Interviewer: The target is Phage repressor protein C with HTH and peptisase S24 domain, from Nitrospirillum. Its site mixes nonpolar side chains, acidic groups and exposed backbone. How can a 72-residue minibinder cover the greasy parts while satisfying the polar ones?

The target sequence, possibly a single domain, is: MIIPTATASVTPRFMPVEGDSMEPTLRPGDLVAVVPVNSWCGPGLYALEVLPGALELFRCQSDYRGGIVLSRDNPRYSTRTVDQEWFLGALAAKVAGTLNLLDRQLLESRAP

The starting binder is: DEERELRRGMRRMRQYLRDHGGWYNGGNDPEQQALRERYKSADPEEQARIFRQLIRLFLADVRRFLEEIARQ

Structure prediction before any mutation:
């Protein structure tokens, strides 16, 4: 789905954490506040679209040789290095913060 | 190839959305969602097939989007 409705560029959007790749830092159902970005904004957590249609969280840092190292906080997951062109093609947003979700049921749709 | 075209198109689409305050939260087409779910448990050969299929489906969506904004 594509959402063209305008909002302020500095207003973060919330994204649920799926899967266990950022454990123990983030667990399934946690929320992250993301800000859309179009370039490398320094080390930190990013939302990247590696598998088309899905945003995944990666901890990213420069390798200082023109590449960007993508890692997961869960040590079961491997690290990879990508070039700048690949990174920009996958880049959706940078994480500005995380949210302590107190009532997950308010965000859950009810099944029939 | 189709993946490179998709990645370039996605950059352009996301830049347009950023410039107009919008957000792309991925495809919610049921076929594409089912493929992504299958990907999670697939072996590497099946993952490669699913990845290529998703690229084709998403490239069609991105092409439509870019054509639409070009008519603006």
């Amino acid at each position: 789905m594509i959402i063209p409705t305008a909002t302020a560029s500095v207003t973060p959007r919330f994204m649920p954490v799926e899967g266990d790749s950022m454990e123990p830092t983030l667990r399934p159902g946690d929320l992250v506040a993301v800000v859309p970005v179009n370039s490398w904004c320094g080390p930190g957590l990013y939302a990247l679209e590696v598998l088309p249609g899905a945003l995944e969280l990666f901890r990213c840092q420069s390798d200082y040789r023109g590449g960007i190292v993508l890692s997961r906080d869960n040590p079961r997951y491997s690290t990879r290095t990508v070039d700048q062109e690949w990174f920009l093609g996958a880049l959706a947003a940078k994480v500005a913060g995380t949210l302590n979700l107190l009532d997950r049921q308010l965000l859950e749709s009810r099944a029939p | 190839d189709e993946e490179r075209e998709l990645r370039r198109g996605m950059r352009r689409m996301r830049q347009y959305l950023r410039d107009h305050g919008g957000w792309y939260n991925g495809g919610n087409d049921p076929e594409q969602q089912a493929l992504r779910e299958r990907y999670k448990s697939a072996d590497p050969e099946e993952q490669a097939r699913i990845f290529r299929q998703l690229i084709r489906l998403f490239l069609a969506d991105v092409r439509r989007f870019l054509e639409e904004i070009a008519r603006q």

Designer: Its first helix faces target E49, N38 and the stretch from E85 to A92. A loop follows, and the other helices gather around target L51 and P52. All structures and binding effects here are computed, with nothing measured in a laboratory. Each variant is compared with the template, the best design so far.

Interviewer: Would L17W/F65T bind any differently from the template?

Designer: Yes, more weakly, by prediction. Both original residues rest against target I2. The first-helix leucine grows and the third-helix phenylalanine becomes small and polar, which may spoil that nonpolar fit. The variant has no reliable placement, so its contacts are unknown.

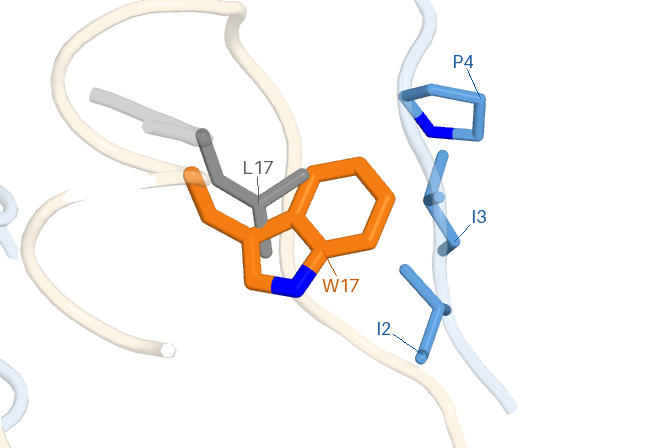
L17W overlaid on the earlier pose near target I2, I3 and P4, with the old side chain gray, the new orange and target residues blue. Throughout, dashed lines are the polar contacts of just the one model drawn; the discussion ignores those that don't recur across predictions.

Interviewer: Should M10F/I55L be considered a gain-of-binding variant?

Designer: No, it loses much of its predicted binding. In the template, first-helix M10 lies against target E49 and third-helix I55 against target P52. Both replacements stay hydrophobic, yet no dependable pose emerges, so shape may matter here.

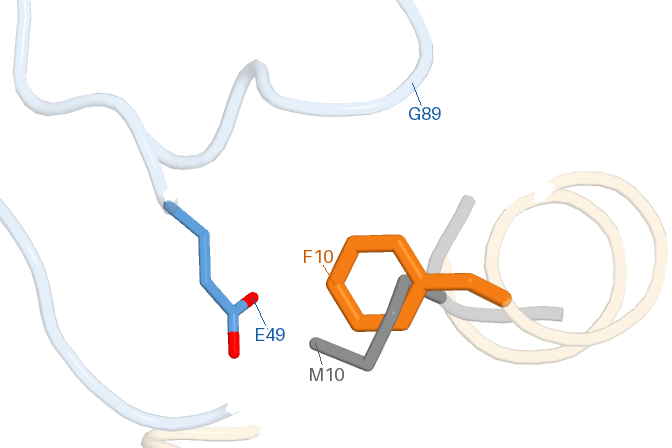
M10F beside target E49 and G89.

Interviewer: How would Q15N/L17F/Y39A change engagement with the target?

Designer: Modelled engagement weakens greatly, and the pose is uncertain. Binder Q15 hydrogen-bonds to target N38, L17 touches target I2, and second-helix Y39 covers target L51. A shorter amide, a bulkier neighbour or the missing tyrosine ring could each contribute.

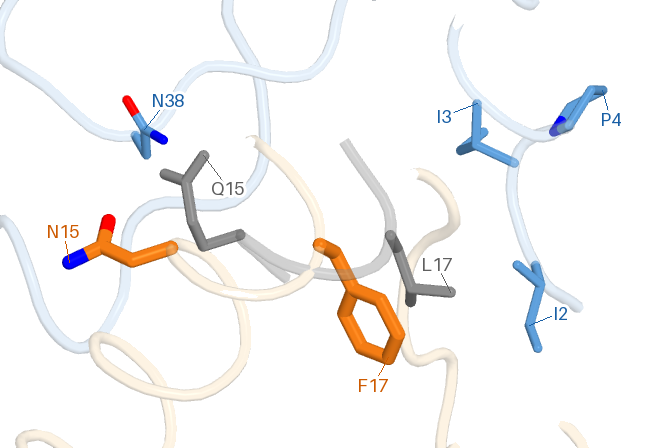
Q15N and L17F with target I2, I3, P4 and N38.

Interviewer: Would R14F/L54Q/F65S alter binding?

Designer: Yes, it is predicted to be far weaker, with no settled pose. Phenylalanine cannot reproduce the salt bridge from first-helix R14 to target E49. The other substitutions put polar groups where the third helix meets nonpolar target L51, P52 and I2.

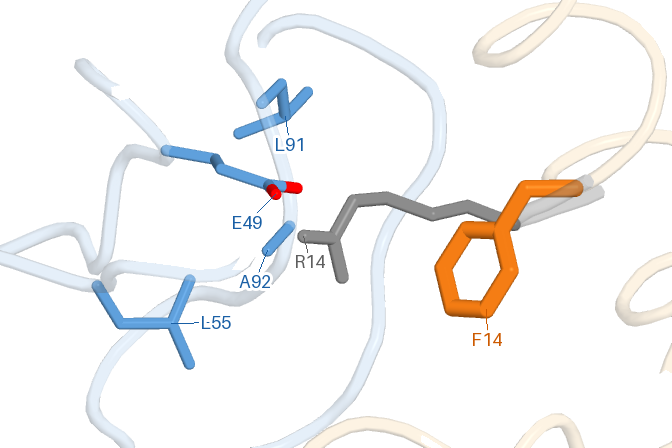
R14F with target E49, L55, L91 and A92.

Interviewer: Does R36L/F51S gain binding?

Designer: No, the computed loss is large and the placement unresolved. Second-helix R36 lies along target L51, G53 and A54 and hydrogen-bonds to the backbone of target P52, which a leucine side chain cannot do. Serine also removes the binder ring covering target L51 and P52.

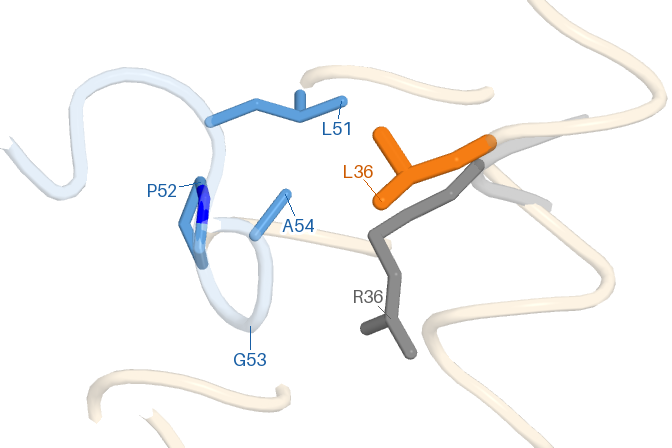
R36L overlaid on the earlier pose near target L51, P52, G53 and A54.

Interviewer: What does R11Q/W23N do to engagement?

Designer: Predicted engagement is about unchanged. First-helix Q11 keeps the arginine's contacts with target L88 and G89. In the loop, W23 covers target R13, P36, L55 and A93, whereas N23 only grazes target R13. The pose shifts, and binder R14 gains hydrogen bonds to the backbone of target G89 and L91, perhaps compensating. The template stays.

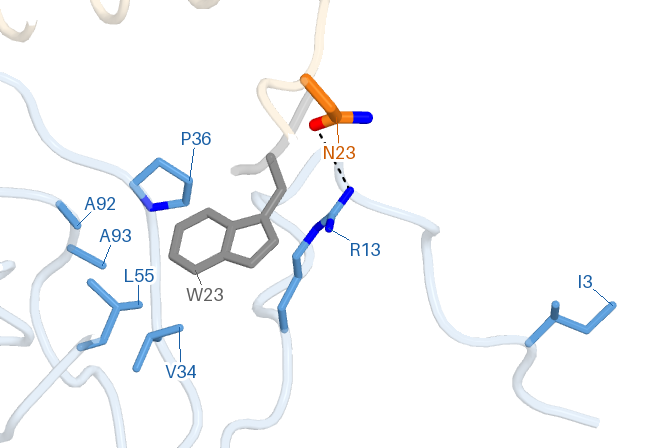
W23N with target R13, V34, P36, L55 and A93.

Interviewer: Would L6Y/G21R/Y24M bind differently?

Designer: Yes, far more weakly in the prediction, which cannot place it reliably. First-helix L6 touches target P52, while in the loop G21 makes a backbone hydrogen bond with target T7 and Y24 meets target I2. Replacing flexible glycine may distort the loop, though the other substitutions could matter too.

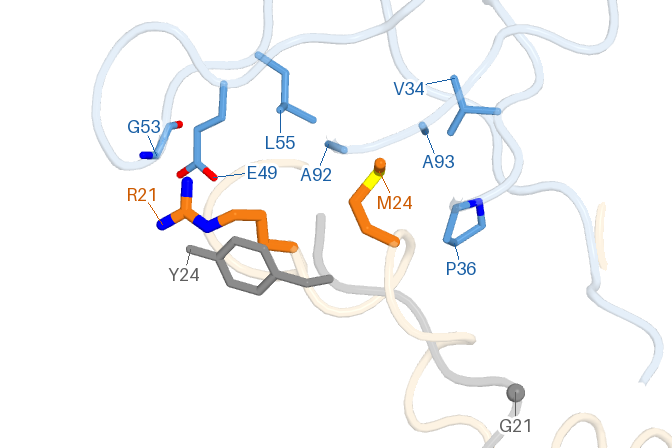
Y24M and G21R with target V34, P36, E49 and L55.

Interviewer: Is R14Y/F58I a gain-of-binding variant?

Designer: No, predicted binding falls sharply. Tyrosine lacks the charge that pairs R14 with target E49, and isoleucine replaces a third-helix ring lying against target P52. Without a trustworthy pose, their effects cannot be separated.

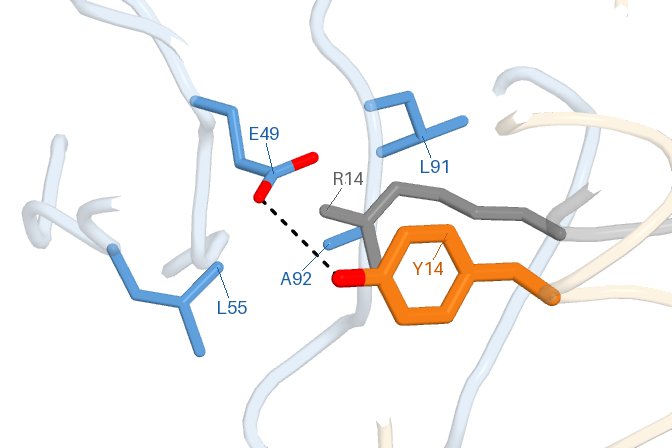
R14Y near target E49, L55, L91 and A92.

Interviewer: How would R14E/H20I/F58L affect engagement?

Designer: It is expected to weaken greatly, and no clear pose forms. Glutamate would put negative charge near target E49, plausibly turning attraction into repulsion. Binder H20, ending the first helix, only brushes target P4, T5 and T7, while the ring against target P52 is again removed.

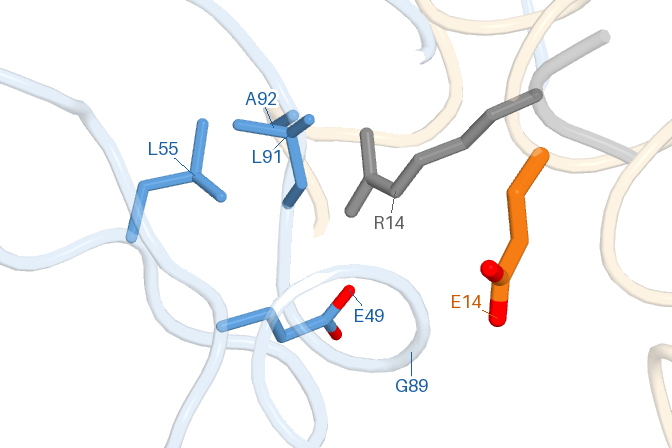
R14E overlaid on the earlier pose near target E49, G89, L91 and A92.

Interviewer: Would R14K/R36N bind any differently?

Designer: Yes, modelled binding is much weaker, with an uncertain pose. Lysine keeps the charge facing target E49 but lacks arginine's broad, flat hydrogen-bonding group. Asparagine may be too short to follow binder R36 along the target loop, so this does not isolate the lysine.

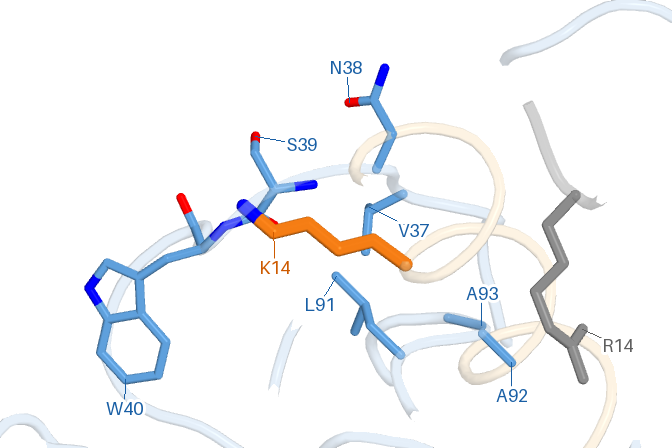
R14K overlaid on the earlier pose near target V37, N38, L91 and A92.

Interviewer: Should G9A/W23F/F58M count as gaining binding?

Designer: Yes, it gains predicted binding and becomes the template. F23 keeps the tryptophan's contacts and adds target V34, while flexible M58 touches target G53 as well as P52. Binder A9 makes no lasting contact but may steady the first helix. Binder Q15 loses some contact with target N38, but R14 gains hydrogen bonds to the backbone of target G89 and L91, and Y24 gains one to target E49. The credit belongs to the combination.

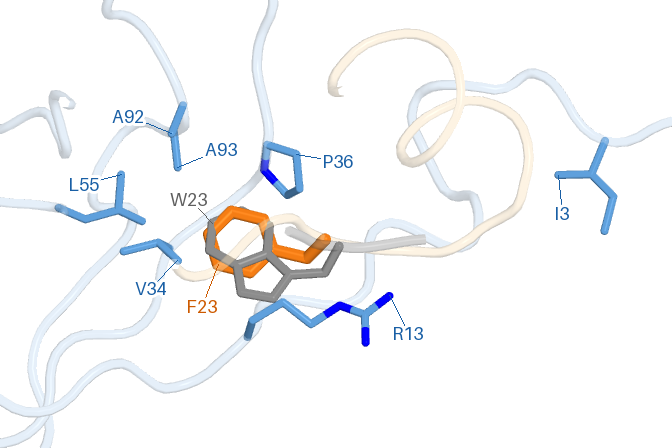
W23F with target R13, V34, P36, L55 and A93.

Interviewer: How would R4Y/F51M/M58D change engagement?

Designer: Computed engagement weakens. First-helix Y4 leans on target E85, which the arginine only skims, but M51 loses target P52 and D58 loses target G53. A carboxylate beside proline's nonpolar ring is probably unfavourable. Binder R14 also lets go of target L91, and Y24 loses its bond to target E49.

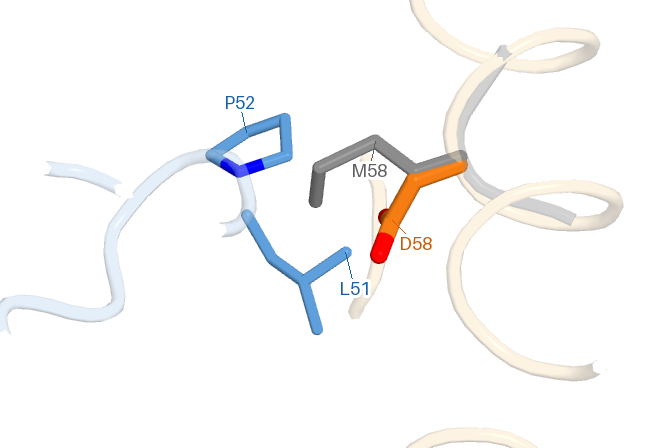
M58D near target L51 and P52, with the old binder overlaid on the new pose.

Interviewer: Would F23Y/G27Y/F51R differ from the template in binding?

Designer: Yes, it is predicted to bind far more weakly. Y23 holds none of phenylalanine's contacts steadily, perhaps because its hydroxyl fits poorly. In the loop, Y27 rests against target G53 in place of glycine's backbone hydrogen bond. Binder R51 bonds to the backbone of target V50 but gives up the cover over target L51 and P52.

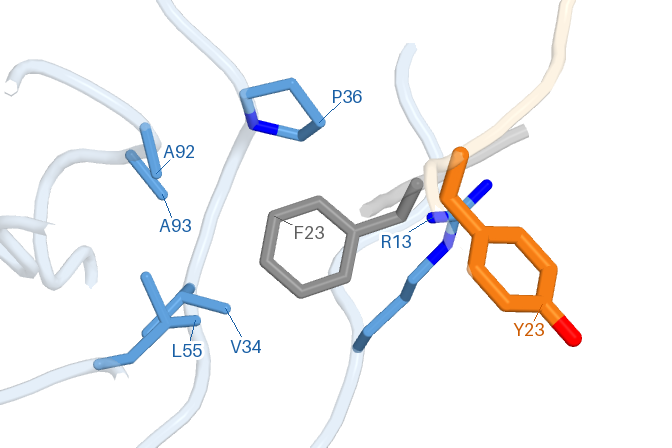
F23Y with target R13, V34, P36, L55 and A93.

Interviewer: Does R7V/R14L/R36K gain binding?

Designer: No, the expected loss is large, with no convincing pose. All these arginines hydrogen-bond to the target backbone: R7 at E49 and V50, R14 at G89 and L91, and R36 at P52. Valine and leucine side chains cannot donate such bonds, and lysine has a different geometry.

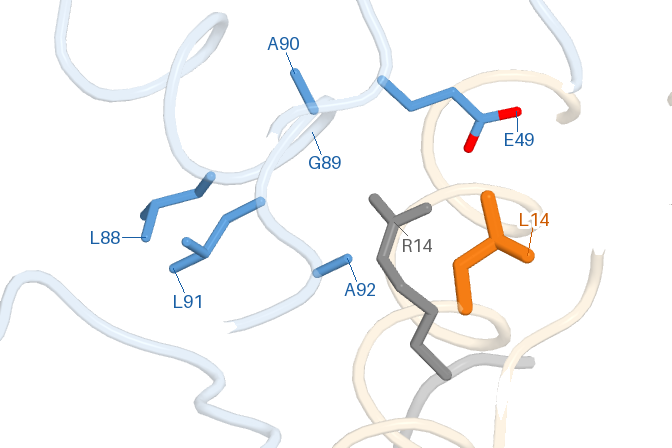
R14L overlaid on the earlier pose near target E49, G89, L91 and A92.

Interviewer: What happens to engagement with R11F/Q15M/Y39A?

Designer: It weakens greatly in the prediction, and the pose is unresolved. A rigid ring replaces binder R11 beside target L88 and G89, methionine gives up glutamine's hydrogen bond to target N38, and alanine probably uncovers target L51. No single cause can be picked out.

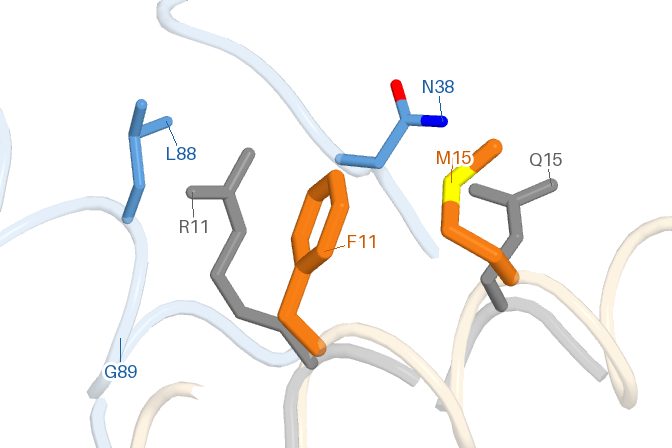
R11F and Q15M overlaid on the earlier pose near target N38, L88 and G89.

Interviewer: Would R14Y/F23M change how strongly it binds?

Designer: Yes, computed binding is far weaker. Y14 hydrogen-bonds to target E49, but the salt bridge and backbone bonds vanish. Of phenylalanine's partners, M23 keeps only target R13. Since the earlier N23 variant tolerates losing that patch, I suspect R14Y more.

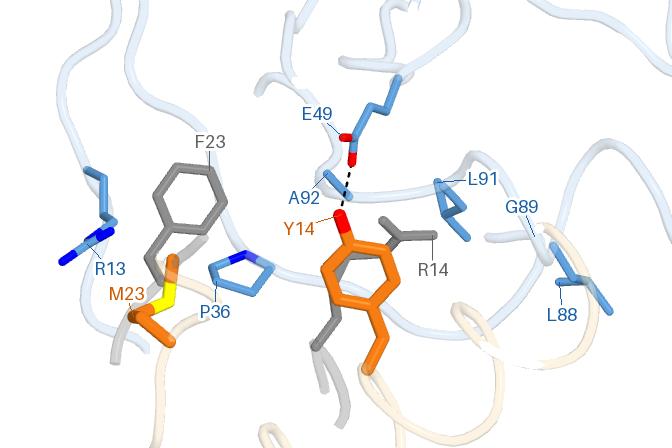
R14Y and F23M with target R13, P36, E49, G89 and L91.

Interviewer: Is Q15K/R18N a gain-of-binding variant?

Designer: Yes, predicted binding improves, and both substitutions enter the template. K15 lies against target N38 instead of hydrogen-bonding to it. Further along the first helix, N18 supplies that bond, giving up arginine's contact with target P36. Binder R11 loses target G89, while R14 adds a bond to the backbone of target L88. The short amide seems well placed, though neither substitution is tested alone.

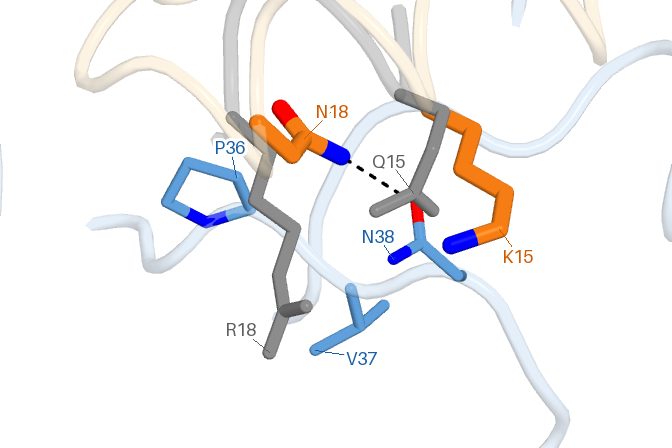
R18N and Q15K with target P36, V37 and N38.

Interviewer: How would L6F/G27S change engagement?

Designer: Modelled engagement strengthens, making this the template. F6 keeps leucine's contact with target P52 and also reaches target E49. S27 preserves the backbone hydrogen bond to target G53, and binder I55 gains contact with target P52. Fuller coverage of that proline may explain the pair's advantage.

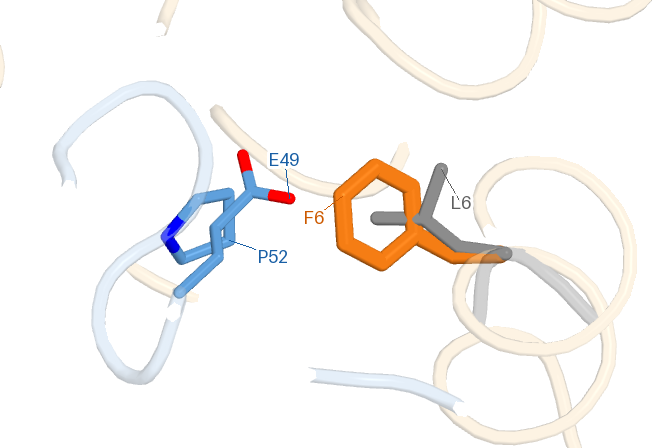
L6F beside target E49 and P52.

Interviewer: Would R14L/R36H bind any differently?

Designer: Yes, far more weakly, by prediction. H36 retains arginine's contacts, including the bond to the backbone of target P52, and adds target A54. L14 loses the salt bridge to target E49 and its backbone bonds, merely brushing target L88 to A92. That points to R14L as the likelier cause, although binder G21 and F23 also lose contacts.

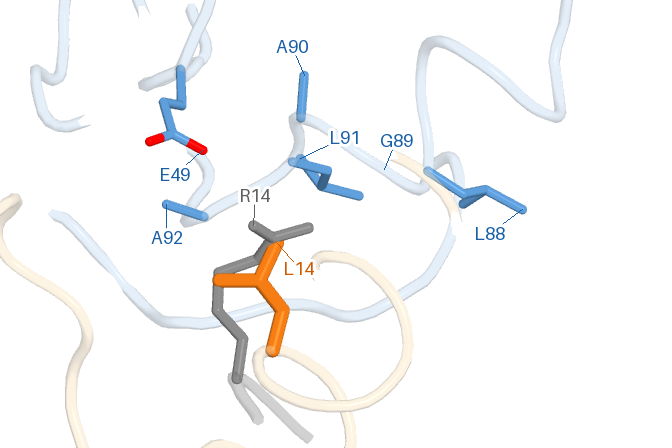
R14L with target E49 and L88 through A92.

Interviewer: Which design comes out best overall?

Designer: The one carrying L6F/G9A/Q15K/R18N/W23F/G27S/F58M. It has a confidently modelled interface and is predicted to bind far better than the start.

Its sequence is: DEEREFRRAMRRMRKYLNDHGGFYNGSNDPEQQALRERYKSADPEEQARIFRQLIRLMLADVRRFLEEIARQ

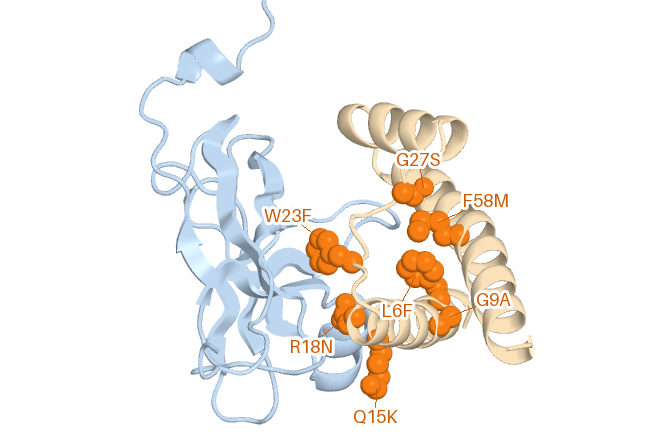
The final complex, with the target pale blue, the binder pale orange and side chains differing from the start as orange spheres.

Interviewer: What does this target want from a binder?

Designer: The predictions favor arginine at binder position 14, pairing with target E49 and bonding to the backbone of target L88, G89 and L91. Every variant replacing it fares far worse, even with lysine, though each carries other substitutions. Binder R7 and R36 also bond to the target backbone, while R4 and R8 pair with target E85.

Around target L51 and P52, they favor a largely nonpolar cover from binder F6, Y39, F51, L54, I55 and M58. The binder loop does best with F23 on the patch around target V34 and P36, Y24 bonding to target E49, and small residues at 21 and 27. Binder N18, alongside K15, suits target N38.

They argue against polar or charged replacements in that nonpolar cover, bulky residues at those small loop positions, and trading backbone-bonding arginines for hydrophobic side chains. These preferences are inferred from combined substitutions, and whether any design really binds remains unknown.